Reading the interface of a minibinder for AdhR

The target is the bacterial HTH-type transcriptional regulator AdhR: MLEKKVKTKKNDENVDEVVYNRTPRYTVKDISEMTGLSKHTIRYYDNENLLPYVSRSDSNIRMFSDYDIAWLKTVNCLRYSGLTILQIKDYIKLCLQGDDTIIERAKIIFQQEKVLEDKMTELNTQLDVIRKKKEYYEKLIKEKGIDRWNPFNEIKNEGGCLTASEHKK

The starting binder has 71 residues: QTYTPEQALAILAAADAADDDDDDDDDDPALNELAYEFAGYEPDPARRARRRRFILSELEDMFNPGGRRRQ

Predicted starting complex, target first:
Amino acid sequence: MLEKKVKTKKNDENVDEVVYNRTPRYTVKDISEMTGLSKHTIRYYDNENLLPYVSRSDSNIRMFSDYDIAWLKTVNCLRYSGLTILQIKDYIKLCLQGDDTIIERAKIIFQQEKVLEDKMTELNTQLDVIRKKKEYYEKLIKEKGIDRWNPFNEIKNEGGCLTASEHKK
Amino acid sequence: QTYTPEQALAILAAADAADDDDDDDDDDPALNELAYEFAGYEPDPARRARRRRFILSELEDMFNPGGRRRQ
Repeated sequence: MLEKKVKTKKNDENVDEVVYNRTPRYTVKDISEMTGLSKHTIRYYDNENLLPYVSRSDSNIRMFSDYDIAWLKTVNCLRYSGLTILQIKDYIKLCLQGDDTIIERAKIIFQQEKVLEDKMTELNTQLDVIRKKKEYYEKLIKEKGIDRWNPFNEIKNEGGCLTASEHKK
Repeated sequence: QTYTPEQALAILAAADAADDDDDDDDDDPALNELAYEFAGYEPDPARRARRRRFILSELEDMFNPGGRRRQ
């Protein structure tokens, strides 16, 4: 649950500043049920200092606030987008330094977009290769044909002698 | 680590069954790291959908910065 508390500066008349409730009230179990993340994943995020404001109860149980949920959302989104744990730590550090780091933070996001675009291009090429092989085998199955492309066909044609690896050179 | 996704899920399922839901400690950092490493591999469609909604809610918050609840 997010609670809005508007703080206006003269330069920010058209921008609402988000102020999250910082009162701890959720356990790791509560967060896991709300998000679908495993309790162990949530503990890992905290152990790696990606959730800088998570508190502990008198019984030493992790207690999360709405503010911590907002940090968890950001961390999880960045991880889902392929950033490494170190890149996420850098991004969080820059966020905590305020508006002077907006350009540097943006570069992290822009760089990751490029990384993902390059990966999509490579994956599409790999998919095209497999699709061509699929098409070839669909024709073979439909026609009950001889696999002329199979490098092992000539070995089998040598009178039934099945060869393992040969000492070729 | 040399776990397949199936091996990792079996380890995590056994740990979750043994886990006291109200006992929140750091007693197995390696298990927590394993869960993080394989968090993207979720075969349960309902849990996968909930995780996707959680990811998308961050984008919604970013484009609605007033912190208003709108549901």

The site centres on a helical stretch of the target. An aspartate-rich binder loop faces the target's basic K29, K39, R43 and R62. The binder's second helix lies against target H40, Y44 and Y45, and its third runs from target T35 and G36 across to K73, C77 and Y80.

All structures and outcomes here are computed, and none is measured. Each variant is built on the best design so far, the incumbent, and compared with it. Swaps always refer to binder residues.

What is the binding consequence of D16->E/E58->H? Prediction: enhanced binding, so this variant becomes the incumbent. In the third helix, H58 rests against target K73, T74 and C77, as the glutamate did. E16, in the first helix, grazes target H40 as well as K39. These small contact differences do not show which swap helps.

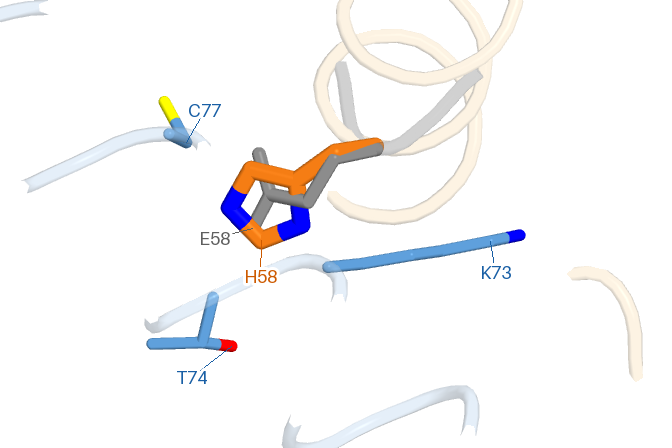
E58->H beside target K73, T74 and C77, with the old side chain gray, the new one orange and target residues blue. Dashes in these pictures mark polar contacts in a single prediction; only those that persist from model to model count as bonds in the text.

Would D21->E/D24->N/Y36->F/F54->H mature affinity? Prediction: no, it erodes affinity. Binder position 21 loses its salt bridge to target K39, and position 24 its bridges to R43 and R62. F36 keeps the ring packing but drops a hydrogen bond to target R79, while H54 lets go of target L72 and N76. Any of these losses could matter.

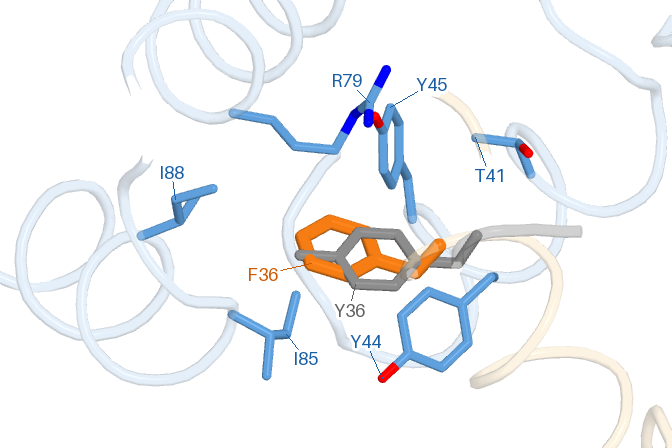
Y36->F among target T41, Y44, Y45, R79, I85 and I88.

Up, down or flat: how does A35->V/F54->A affect binding? Prediction: down. In the incumbent, A35 sits against target H40, and F54 covers target T35, L72, K73 and N76. The variant cannot be placed reliably, so its contacts are unknown. A branched valine may crowd the first spot, and alanine may leave the second unfilled.

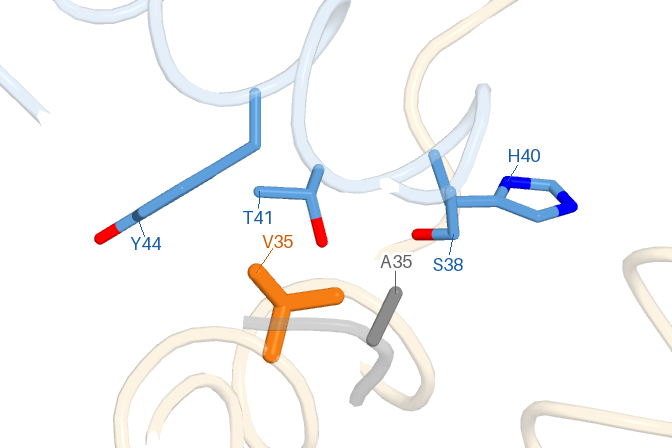
A35->V near target S38, H40, T41 and Y44.

In what direction, if any, would Y36->Q/R51->I move binding? Prediction: sharply downward. The binder's Y36 nestles among target Y44, Y45, R79 and I85, and its R51 lies along target G36 and L37, hydrogen-bonding to the backbone. No trustworthy arrangement emerges for the variant. Removing an aromatic ring and a long polar side chain plausibly loosens both helices.

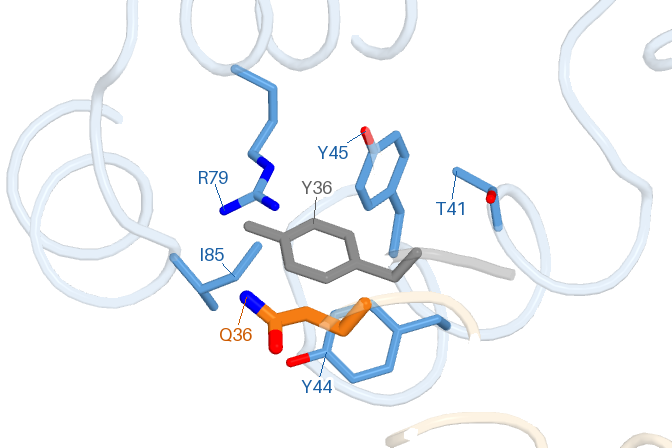
Y36->Q with target T41, Y44, Y45, R79 and I85.

What does D27->Y/R47->Q do to binding? Prediction: reduced binding. The incumbent's loop residue D27 pairs with target R62, and its R47 hydrogen-bonds to the backbone of target G36. The variant's placement is uncertain, but tyrosine cannot supply the salt bridge, and glutamine has less reach than arginine.

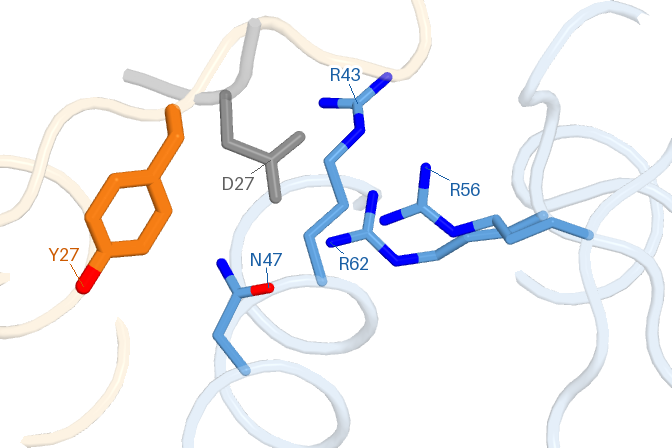
D27->Y near target R43, N47, R56 and R62.

Is D26->N/A39->Q an affinity-maturing change? Prediction: yes, and both swaps carry forward. A39, just past the second helix, only skimmed the target, whereas Q39 extends an amide that hydrogen-bonds to target Y45 and N76. Binder position 26 goes from no stable contact to brushing target H40 and R43, and D27 gains a salt bridge to target R56. Either swap could contribute.

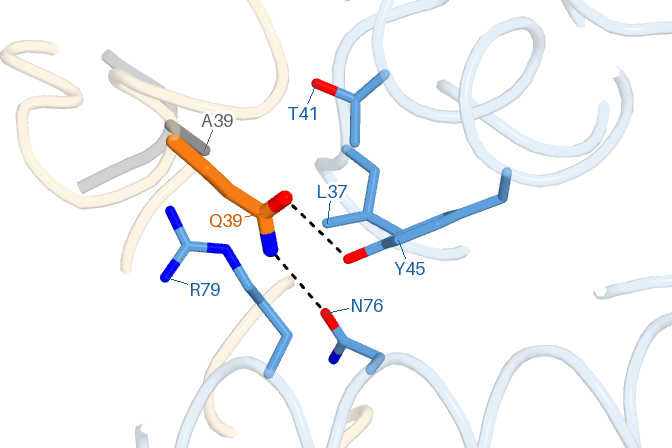
A39->Q with target L37, T41, Y45, N76 and R79.

Is binding up, down or flat with E33->F/P65->Y? Prediction: about flat, so the incumbent stays. F33 leans on target Y44 as the glutamate did. Y65, in the binder's tail, picks up target V18, while binder Q39 loses its bond to target N76. The added rings bring no evident net benefit.

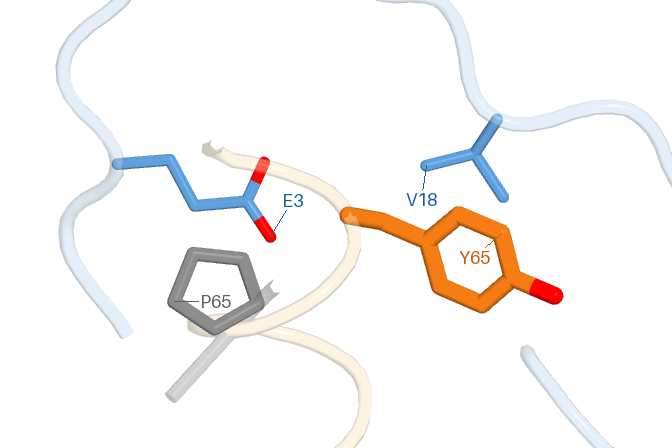
P65->Y with target E3 and V18.

Which way, if any, would H58->I/P65->H move binding? Prediction: downward. I58 keeps target K73 and C77 but loses T74, while H65 settles against target V18. Since tyrosine made that same tail contact in a neutral variant, suspicion falls on position 58, where a branched hydrocarbon may suit the partly polar surroundings poorly.

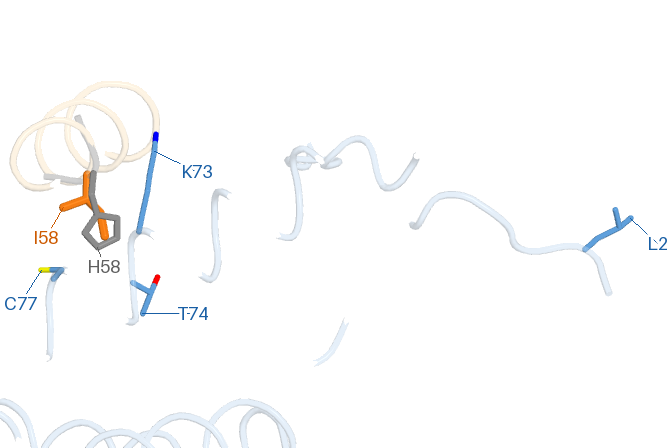
H58->I near target L2, K73, T74 and C77.

What is the binding consequence of D21->G/E33->K? Prediction: enhanced binding, giving a new incumbent. D21 had only a glancing contact with target K29, and G21 lightly touches target V28, K39 and R43. K33 keeps the packing on target Y44. Binder D19 and N26 gain backbone hydrogen bonds with target K39 and H40 respectively, so glycine's flexibility may help the loop settle, though its effect is not isolated.

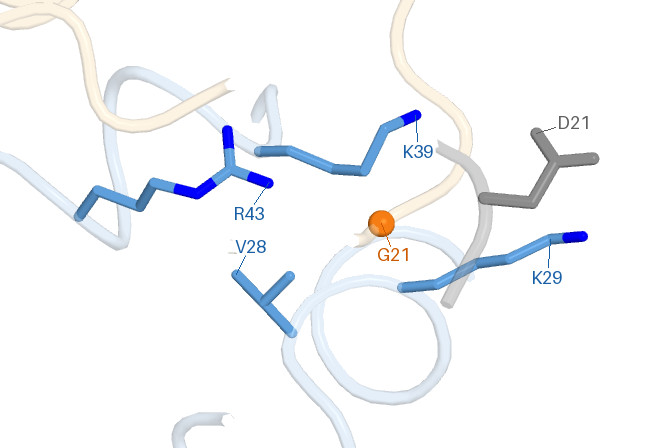
D21->G near target V28, K29, K39 and R43.

Would D19->L/D24->S mature affinity? Prediction: no, affinity falls. D19 hydrogen-bonds with target K39 and H40 and pairs with R43, and leucine keeps none of these bonds. S24 gives up the hydrogen bond to target N60. Binder D25 finds new salt bridges as D23 loses its hold, apparently too little compensation for removing acids from a basic patch.

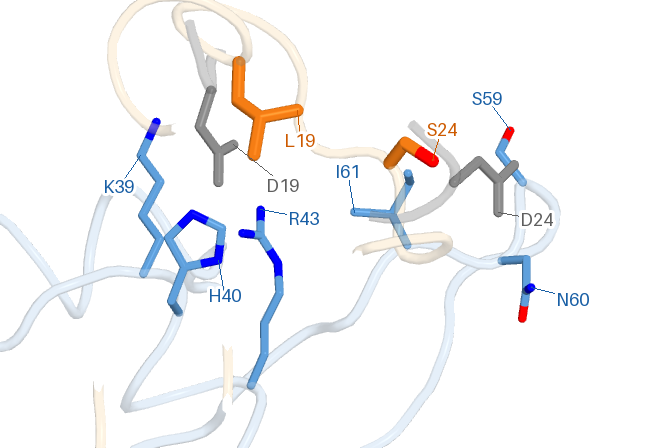
D19->L and D24->S with target K39, H40, R43, S59, N60 and I61.

Up, down or flat for binding with E16->R/N26->E? Prediction: down. E16 lies against target S38 and forms a salt bridge with K39, while N26 makes backbone hydrogen bonds with target H40 and R43. Neither replacement holds a lasting contact. Arginine is probably repelled by the lysine, and the result suggests that the loop does not welcome extra acid everywhere.

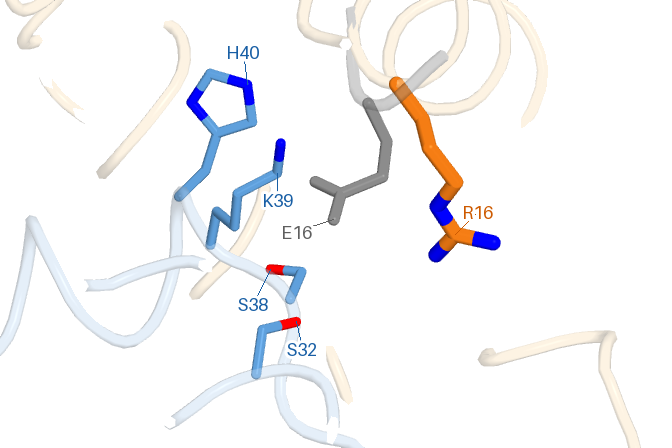
E16->R near target S32, S38, K39 and H40.

In what direction would E16->Y/N32->K/H58->L/L59->M move binding? Prediction: steeply downward. The swaps replace the partners of target K39 (E16), of H40 and Y44 (N32), and of K73, T74 and C77 (H58), along with the marginal L59. With three binder helices altered and no dependable model of the complex, the cost cannot be apportioned.

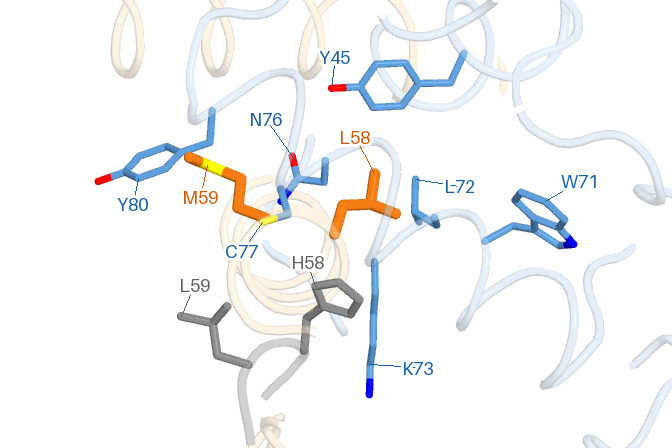
H58->L and L59->M, laid onto the earlier design's pose, with target Y45, W71, L72, K73, N76, C77 and Y80.

What does P5->V/A14->E/Y41->D/L56->E do to binding? Prediction: enhanced binding, and all four swaps join the incumbent. None of these positions touches the target consistently, before or after, although binder S57 gains a hydrogen bond to target K73. The contacts explain little. Added negative charge or a subtle change in the binder's fold might be responsible.

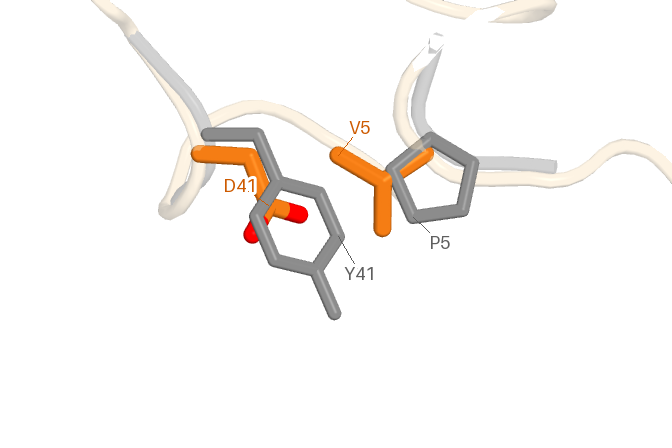
P5->V and Y41->D, with no target residue close enough to draw.

Would D27->A/S57->P count as affinity maturation? Prediction: no, it erodes affinity severely. D27 lies against target R43, hydrogen-bonds to N47 and pairs with R62, whereas alanine merely grazes R43. Neighbouring binder residues D24 and N26 lose hydrogen bonds too. P57 gives up the bond to target K73, and a proline may also distort the third helix.

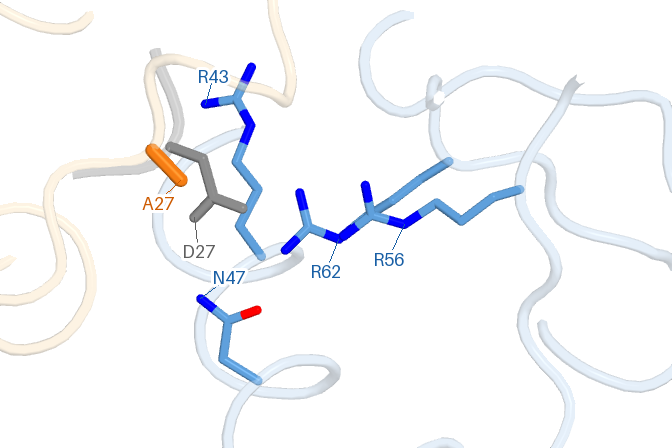
D27->A with target R43, N47, R56 and R62.

Is binding up, down or flat with D23->E/R51->Q/F54->E/R69->Y? Prediction: down. E23 keeps the salt bridges to target R43 and R62 but loses a hydrogen bond to the R62 backbone. Q51 preserves the arginine's contacts, and Y69 reaches target Y20. E54 pairs with target K73 yet abandons I69, L72 and N76, suggesting that a salt bridge is a poor trade for the ring's packing.

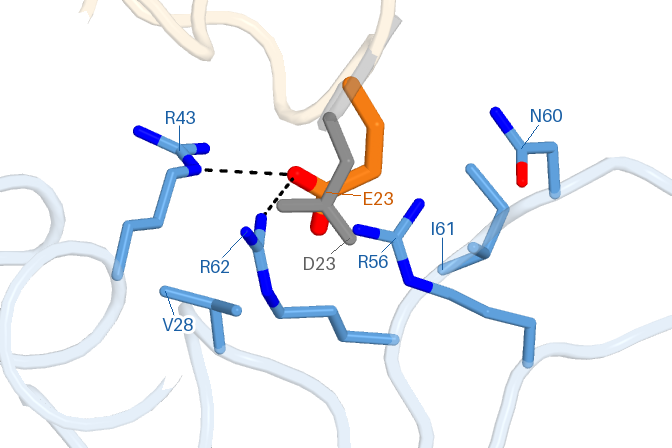
D23->E among target V28, R43, R56, N60, I61 and R62.

Which way would D22->N/D24->G/N26->S/A35->E move binding? Prediction: far downward. Binder position 22 stays peripheral, G24 loses target N60, and S26 keeps a backbone bond with target R43 but not H40. E35 hydrogen-bonds to target S38 and gives up the alanine's close fit with T41. As with valine, a larger side chain may not fit here, though the loop losses could also count.

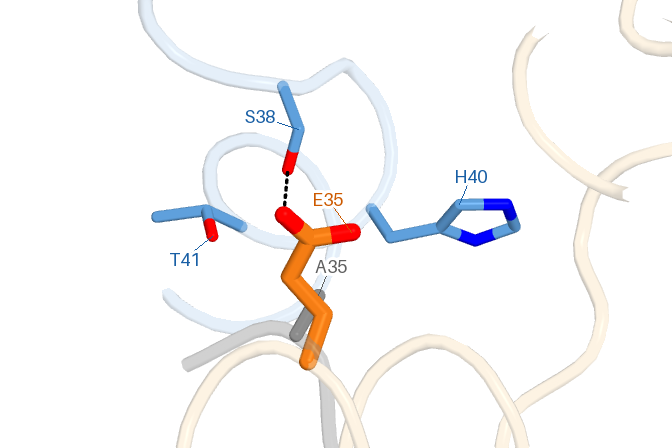
A35->E beside target S38, H40 and T41.

What is the binding consequence of R47->Y/P65->M? Prediction: greatly reduced binding. R47 only brushes target S32, G36, L37 and S38, and Y47 makes no persistent contact. M65 stays marginal near target V18. However, binder R50 and R51 lose their hydrogen bonds to the backbone of target E33 and G36, so R47 may help seat this end of the helix.

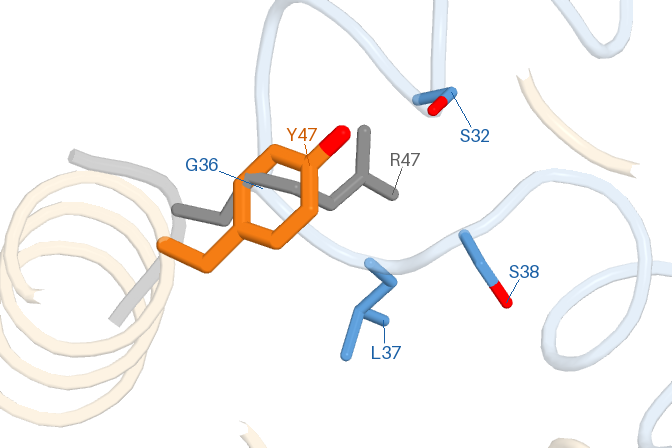
R47->Y near target S32, G36, L37 and S38.

Would F54->N/R68->W mature affinity? Prediction: no, it weakens affinity. F54 spans target T35, I69, L72, K73 and N76, while the small, polar N54 retains only T35. In the binder's tail, W68 loses a faint contact with target V18. The missing ring is the likelier cause, in line with the other replacements of F54.

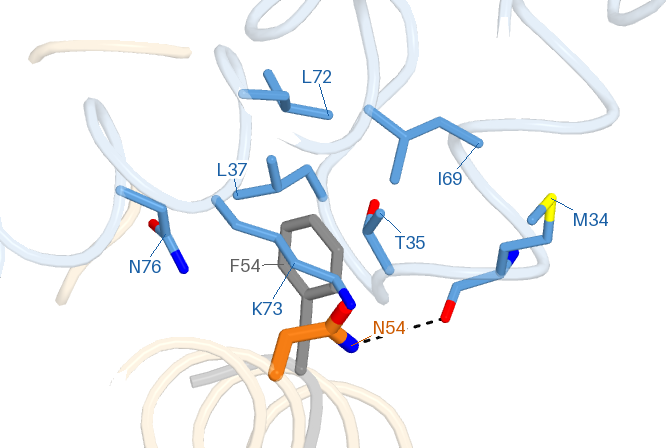
F54->N with target M34, T35, L37, I69, L72, K73 and N76.

Up, down or flat: how does Q39->D/H58->Q affect binding? Prediction: down. Binder Q39 now only skims target L37, T41, Y45 and N76, and the shorter D39 skims T41 and R79. Q58 keeps target K73 and C77 but exchanges packing on T74 for a hydrogen bond. Histidine's flat, polar ring may fit better, though the contacts do not settle it.

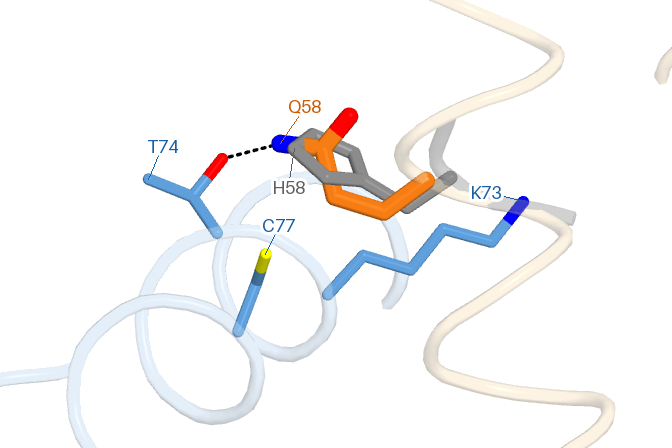
H58->Q beside target K73, T74 and C77.

The best design carries P5->V/A14->E/D16->E/D21->G/D26->N/E33->K/A39->Q/Y41->D/L56->E/E58->H. It is predicted to bind far better than the start, with a confidently modelled interface.

Its sequence is: QTYTVEQALAILAEAEAADDGDDDDNDDPALNKLAYEFQGDEPDPARRARRRRFIESHLEDMFNPGGRRRQ

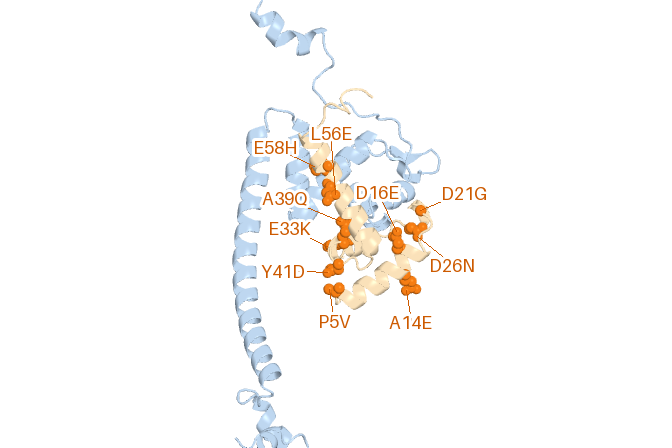
The final complex, with the target pale blue, the binder pale orange and side chains that differ from the start as orange spheres.

What does AdhR want from a binder? Because swaps came in groups, each preference is an inference. The predictions favor acids at binder positions 16, 19, 23 and 27, facing target K39, R43 and R62. In the same loop they favor D24 for target N60, a flexible G21 and a neutral N26.

In the second helix, they favor N32 and a small A35 against target H40, with Y36 among target Y44, Y45, R79 and I85. In the third, they favor R47, R50 and R51 near target E33 to L37, the ring of F54 against target I69 and L72, and S57, H58 and D61 around target K73.

The predictions argue against stripping the anchoring acids, reversing the charge at binder position 16, enlarging A35, replacing Y36, R47, F54 or H58, or putting proline at 57. Larger hydrophobic residues in the binder's tail show no computed benefit.